Side-chain substitutions in a nanobody against a NIPSNAP domain

The target is a NIPSNAP domain-containing protein from Chloroflexota.

Target sequence: MAIVERRIFYGKVGKRHLLIAQMRELDGLFQQFRIPFKTRLMSDFNSGSTDRIIFETEYDNPGDLEAAEAGGFSNPEAEQTFSQWSAKLNDLILYAEVNHWQNQD

Starting nanobody, 117 residues: QVQLVESGGGLVQAGDSLRLSCAASGRTSGVRTLGWFRQAPGKERERVASISRLFGFTDYADSVKGRFTISRDNAKRTLYLQMNTLKPEDTAVYYCAAATLRGNYYWGQGTQVTVSS

Predicted structure:
């Protein structure tokens, strides 16, 4: 069954558009390094906390974990690229929350 | 297999700051998340802070938000926990942890932090 990791990022005031663009870059990096996580990016809509966004990653089999390991966690080029990407993220958020869900479909 | 060794614990007074370090050695392949946990006597081990190894996503327990900061130095393969405005309720053994993509944990030996009033 698929596992969904949901992260809720609480953006700094005035940084929402940059945070959205930053997360779209991450999706592109997953494609570049052949990391087969499915992704979903959503922004808060009229919930009273409009500077937050949700980024989800989904994977559903051992092969996805092996590909993520090979493409990312055992790949020095990917490690360096993600490190540079992640350094920019910290300037855009106050904090984040994480939850894990198992898809029941 | 990754090996983790904590340092920097000690006895401090309420309001003080303390910085914990965790030196990582060995193979880090498959490590998804690095983090700090703590365990006070008679309580369950609880997550304090974590950082995604590749993506830099941080997460903090509510009790430490705004006071503690997790960080790392890639060149030194070292994870840090900066603890500011310490309170007696922060007294615990602090553990460095590495979580794998497969859900396994590797733990350090722990370092004692004691905060007196």

The site combines helices, neighbouring loop residues and a stretch of β-strands. Both chains are numbered sequentially, without an antibody numbering scheme, and substitutions always refer to the binder. All structures and effects on binding here are computed, not measured.

1. The starting design has no reliable pose, so its contacts are unknown. Here R32→Y/L54→I/D59→W, spanning CDR1 and CDR2, is examined. Predicted binding is diminished, and no pose emerges to explain why.

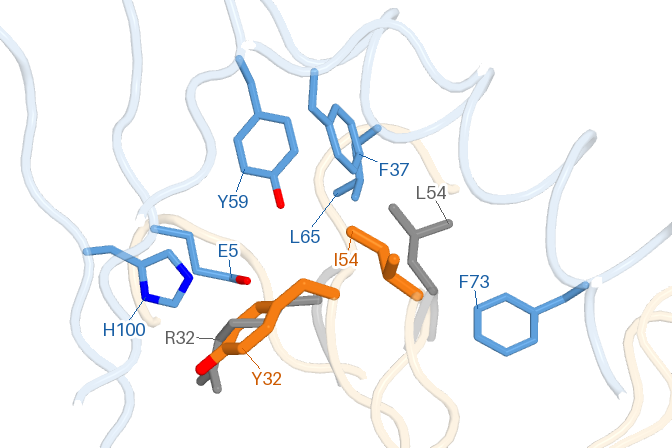
L54→I and R32→Y near target E5, F37 and F73, with the old binder laid onto the new pose (old side chains gray, new orange, target blue). In every panel, a dashed line is a polar contact in that particular model; the text follows the consensus of the predictions, so the two can differ.

2. Swapped into the starting design, R27→V/S29→F makes CDR1 more hydrophobic and impairs modelled binding. Placement remains uncertain, leaving no contacts to interpret.

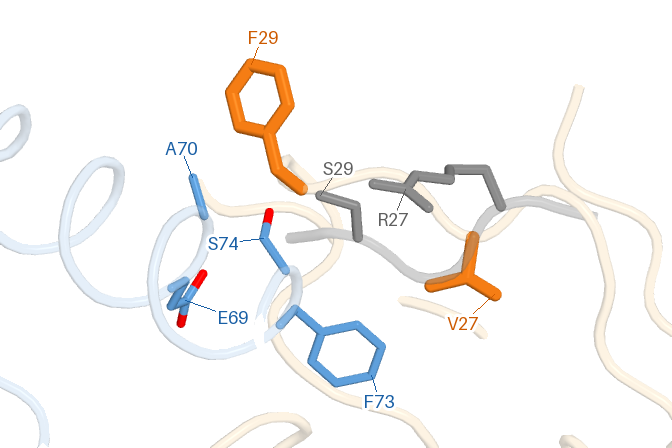
S29→F and R27→V with target E69, F73 and S74.

3. With S29→R/F57→Y, which adds a charge to CDR1 and a hydroxyl to CDR2, binding is expected to decrease. This candidate also fails to dock convincingly.

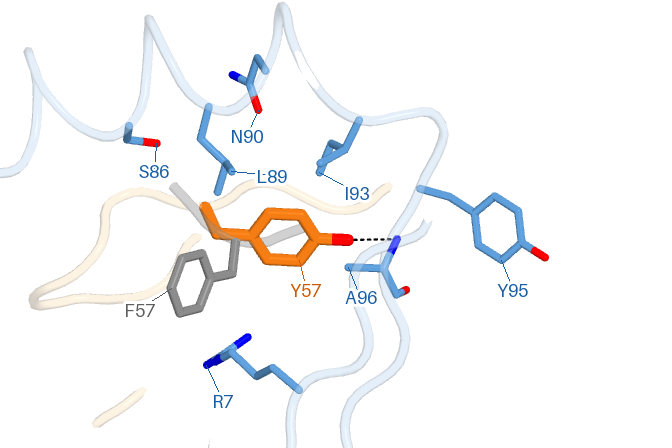
F57→Y with target R7, S86 and L89.

4. R32→K keeps a positive charge in CDR1. The predicted effect is stronger binding, and this candidate becomes the running best. A credible pose appears, with K32 forming a salt bridge to target E5 and packing against target F73. Since arginine is also charged, lysine's slimmer tip may simply fit better.

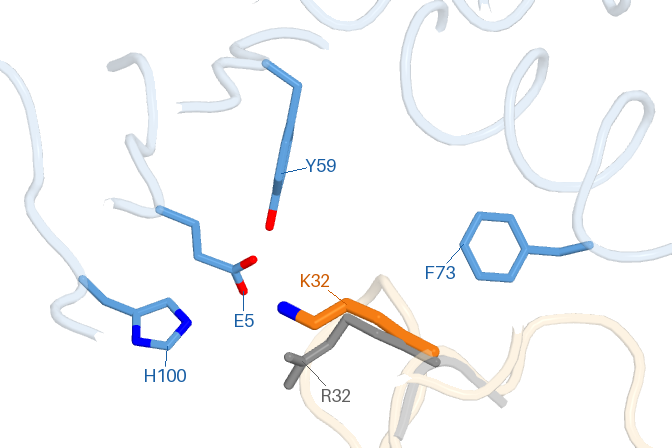
R32→K with target E5, Y59, F73 and H100.

5. T28→I/R102→L replaces a CDR1 threonine that grazes target F73 and a CDR3 arginine paired with target E69. Swapping it in is predicted to leave a weaker binder. The pose becomes unreliable, plausibly because the salt bridge is gone, though either substitution could be responsible.

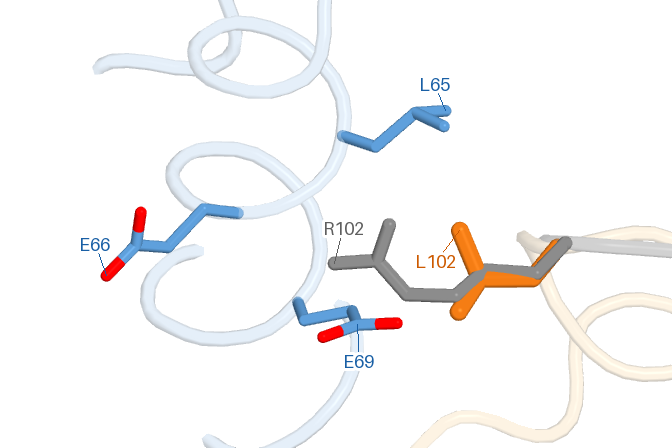
R102→L with target L65, E66 and E69, the variant laid onto the earlier pose.

6. V31→D alters a CDR1 residue that only brushes target F73. Of the two designs, the running best is by far the better predicted binder. The candidate has no dependable pose. So slight a contact hardly explains this; perhaps the valine supports the loop, or an acid is unwelcome near the target's glutamates.

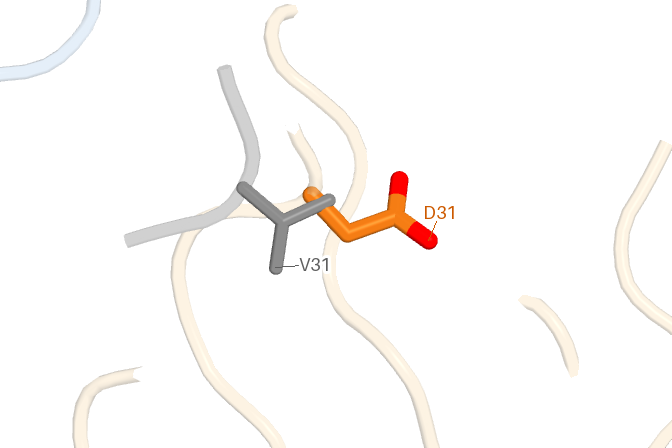
V31→D, with no target residue close enough to draw.

7. Next comes K32→H/T58→N/D59→A. Binder K32 pairs with target E5, while in CDR2 T58 skims target R7 and A96 and D59 rests on target V98. Computed binding is greatly diminished, and the pose is lost. Removing the lysine's charge is a plausible cause, but is not isolated here.

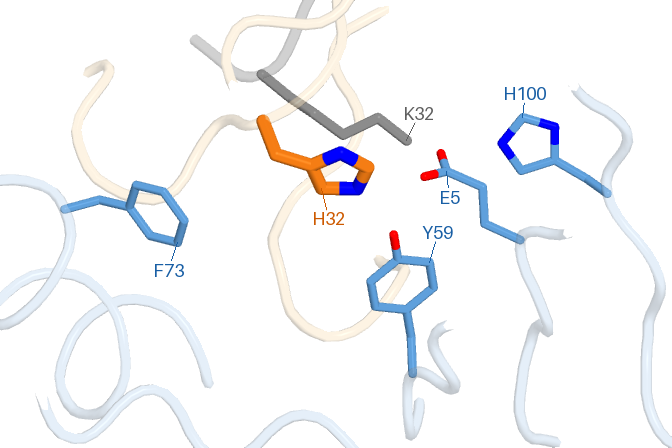
K32→H with target E5, Y59, F73 and H100.

8. In CDR3, L101 packs against target E69 and F73. Swapped into the running best, L101→Y scarcely alters predicted binding and is not kept. The tyrosine reaches target F37, Y59 and L65, with a backbone hydrogen bond to that Y59. However, binder K32 loses target F73 and binder L54 loses target G72 and E79, so gains and losses may cancel.

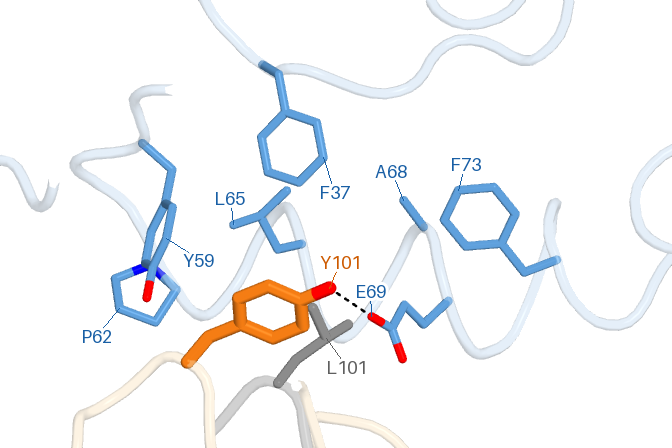
L101→Y with target F37, Y59, L65, E69 and F73.

9. T28→F/K32→L removes a glancing contact with target F73 and the charge facing target E5. Binding is expected to fall relative to the running best. No firm pose survives, consistent with leucine's inability to form the salt bridge, although the new phenylalanine may contribute.

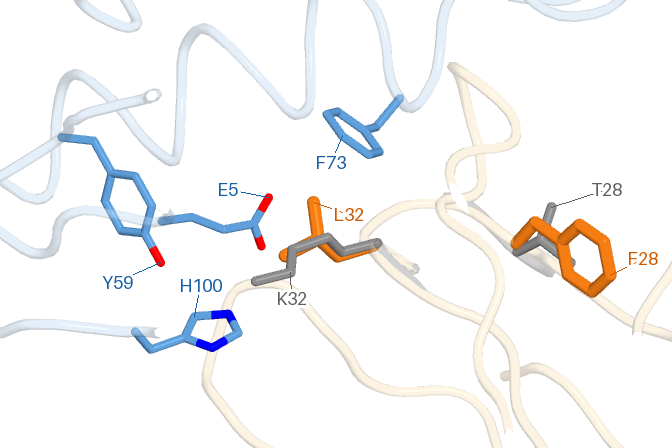
K32→L and T28→F near target E5 and F73, the variant laid onto the earlier pose.

10. F57→L shrinks a CDR2 residue nestled among target R7, F9, M23, F55, W85 and L89. The predicted effect is much weaker binding. The model no longer settles on a pose, suggesting that this largely aromatic pocket needs a broad ring to fill it.

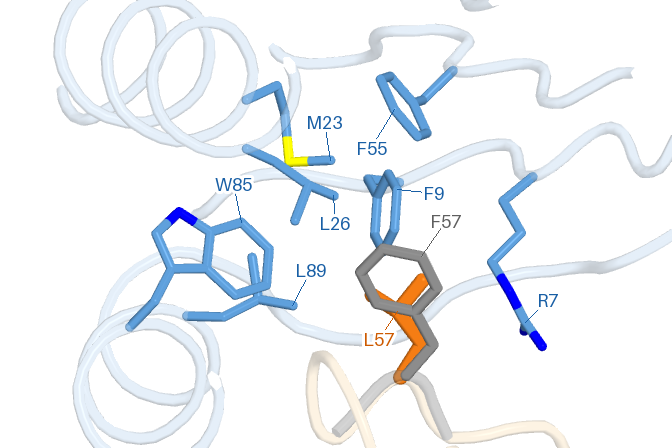
F57→L with target R7, F9, W85 and L89, the variant laid onto the earlier pose.

11. In S29→A/G30→S/F55→I, the old serine lies against target S74, the glycine grazes target E69 and F73, and the phenylalanine packs on target L26, F30, F73 and F82. Swapping these in gives a far stronger predicted binder, the new running best. A29 keeps its contact, S30 packs on target E69, and I55 trades target F73 for W85. A compact, branched side chain may suit that hydrophobic patch, but the three substitutions share the credit.

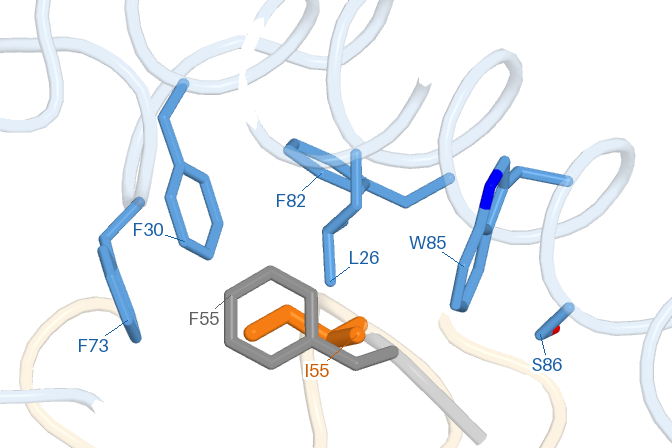
F55→I with target L26, F30, F82 and W85.

12. L101→Y returns in this new background, where the leucine still touches target E69 and F73. Of the two, the variant is the better predicted binder, and it is carried forward. Y101 makes the contacts seen in candidate 8 and now also holds target F73, while binder A29 gains target E69 and F73. The ring's value apparently depends on how the neighbouring loops sit.

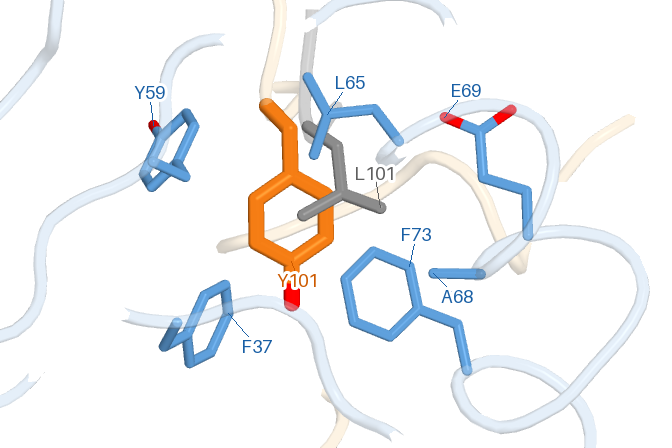
L101→Y with target F37, Y59, L65 and F73.

13. Here T58→G/D59→G/R102→M is examined. Binder T58 lightly touches target R7, D59 now forms a salt bridge with that arginine, and R102 pairs with target E69. Modelled binding is sharply diminished, with no trustworthy pose. Losing both ion pairs could account for it, as could two glycines loosening CDR2.

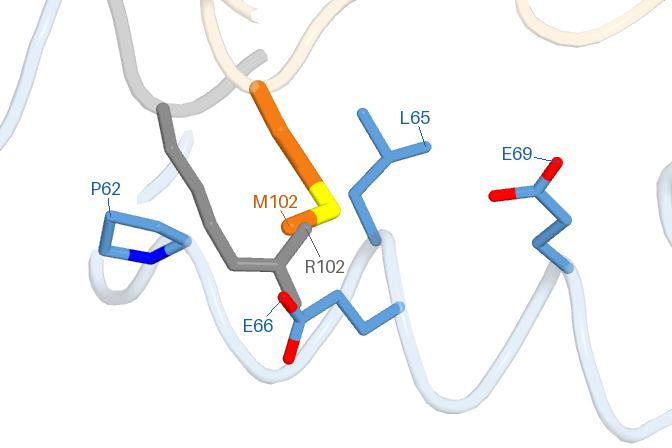
R102→M with target P62, L65, E66 and E69.

14. Y101→Q removes the ring lying against target F37, Y59, L65 and F73. Swapped into the running best, it severely impairs predicted binding. The pose dissolves, probably because a polar amide is a poor match for this hydrophobic surface.

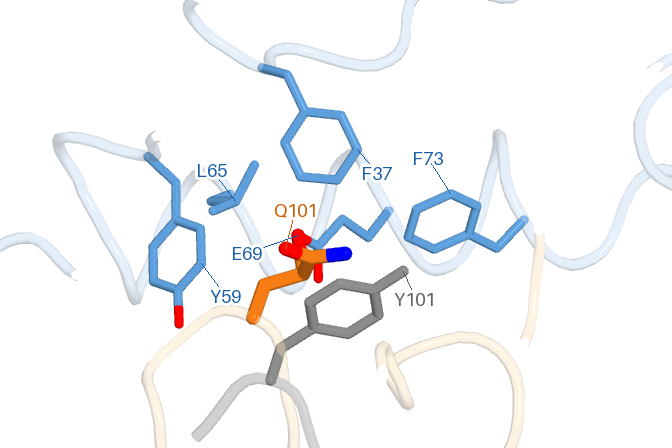
Y101→Q with target F37, Y59, L65 and F73.

15. T33→Y/S52→H changes a CDR1 and a CDR2 residue, neither in steady contact with the target. Binding is expected to increase, and both are kept. Y33 hydrogen-bonds to target E5 and R7 and packs on target E5 and H100, whereas H52 only grazes that glutamate. The tyrosine's reach to the strands looks the likelier reason, though it is not tested alone.

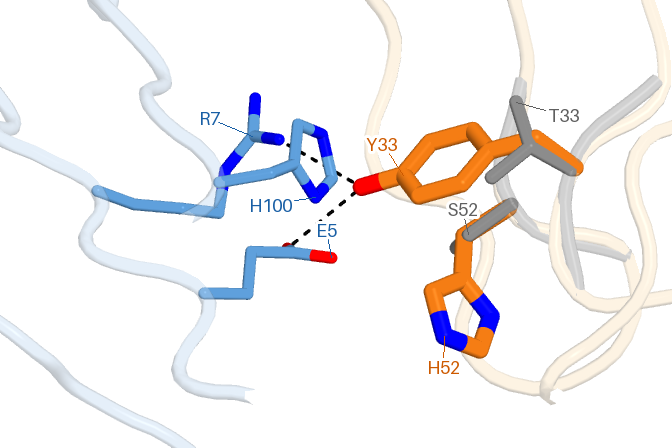
T33→Y and S52→H with target E5, R7 and H100.

16. G56→N/F57→L/Y101→F alters a glycine skimming target S86, the ring in the target's F9/W85 pocket, and the tyrosine against target F37. The computed effect is far weaker binding. N56 gains a hydrogen bond to target S86 and F101 keeps the tyrosine's contacts, but L57 loses target L26 and L89. Given candidate 10, an underfilled pocket is the main suspect.

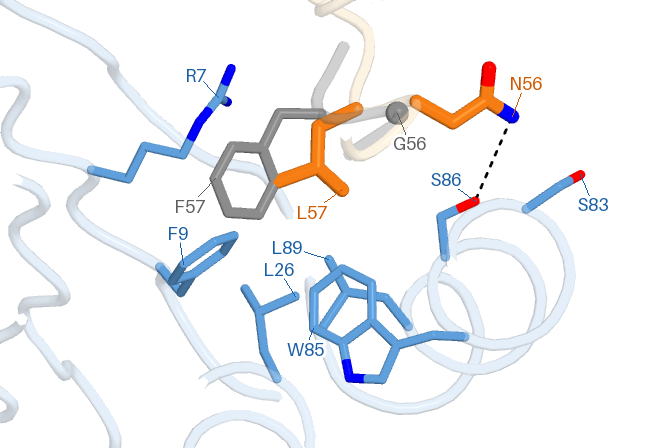
F57→L and G56→N with target F9, L26, W85, S86 and L89.

17. Y101→L restores the original residue in place of the ring on target F37, Y59, L65 and F73. The swap is predicted to leave a weaker binder. Leucine keeps the backbone hydrogen bond and most of the packing, but no longer packs on target Y59, and binder A29 loses target E69 and F73. It seems to cover this surface less well than tyrosine.

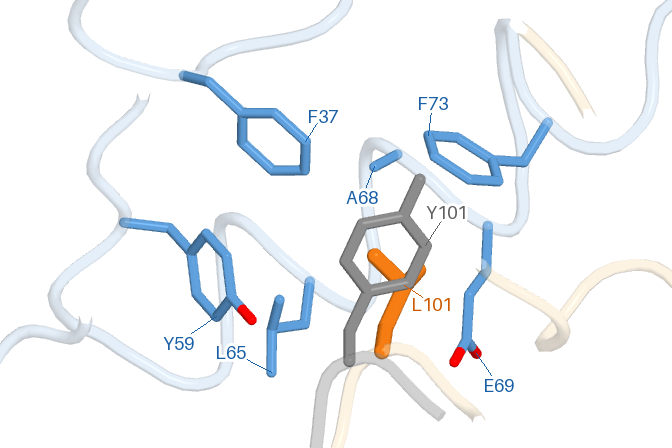
Y101→L with target F37, Y59, L65, E69 and F73.

18. K32→S shortens the residue salt-bridged to target E5. Of the two, the running best is much the better predicted binder. S32 makes no lasting contact, and binder A29 and S30 slip from their partners. This lone substitution supports the inference that the lysine anchors CDR1.

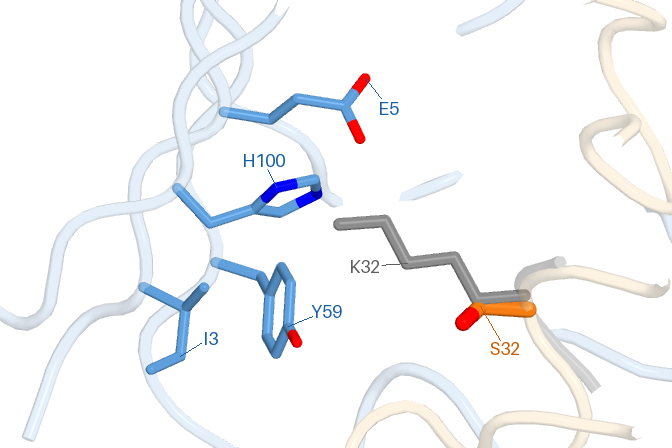
K32→S with target I3, E5, Y59 and H100.

The overall best is candidate 15, which carries S29→A/G30→S/R32→K/T33→Y/S52→H/F55→I/L101→Y. It has a confidently modelled interface and far stronger predicted binding than the start.

Final sequence: QVQLVESGGGLVQAGDSLRLSCAASGRTASVKYLGWFRQAPGKERERVASIHRLIGFTDYADSVKGRFTISRDNAKRTLYLQMNTLKPEDTAVYYCAAATYRGNYYWGQGTQVTVSS

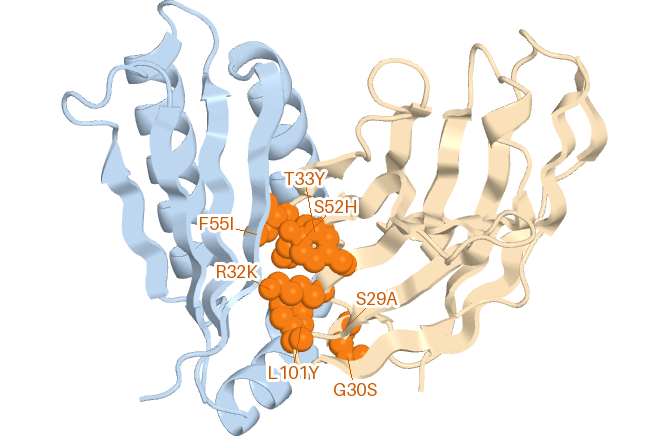
The final complex, target pale blue and binder pale orange, with side chains that differ from the start as orange spheres.

The predictions favor a hydrophobic core ringed by complementary charges. The clearest preferences are for phenylalanine at binder 57, filling the pocket of target F9, W85 and L89; lysine at binder 32, facing target E5; and tyrosine at binder 101, over target F37, Y59, L65 and F73, once the neighbouring loops accommodate it.

Less directly supported are isoleucine at binder 55 against target L26, F30 and W85, small residues at binder 29 and 30, and tyrosine at binder 33 bonding to target E5 and R7. Binder D59 and R102 pair with target R7 and E69 and look worth keeping, though neither is changed alone. Binder R53 adds a salt bridge to target E79, and binder L54 packs on target I35, F73 and F82.

The predictions argue against shrinking binder F57 to leucine, removing the lysine at 32, placing aspartate at 31, or exchanging the ring at 101 for a polar amide.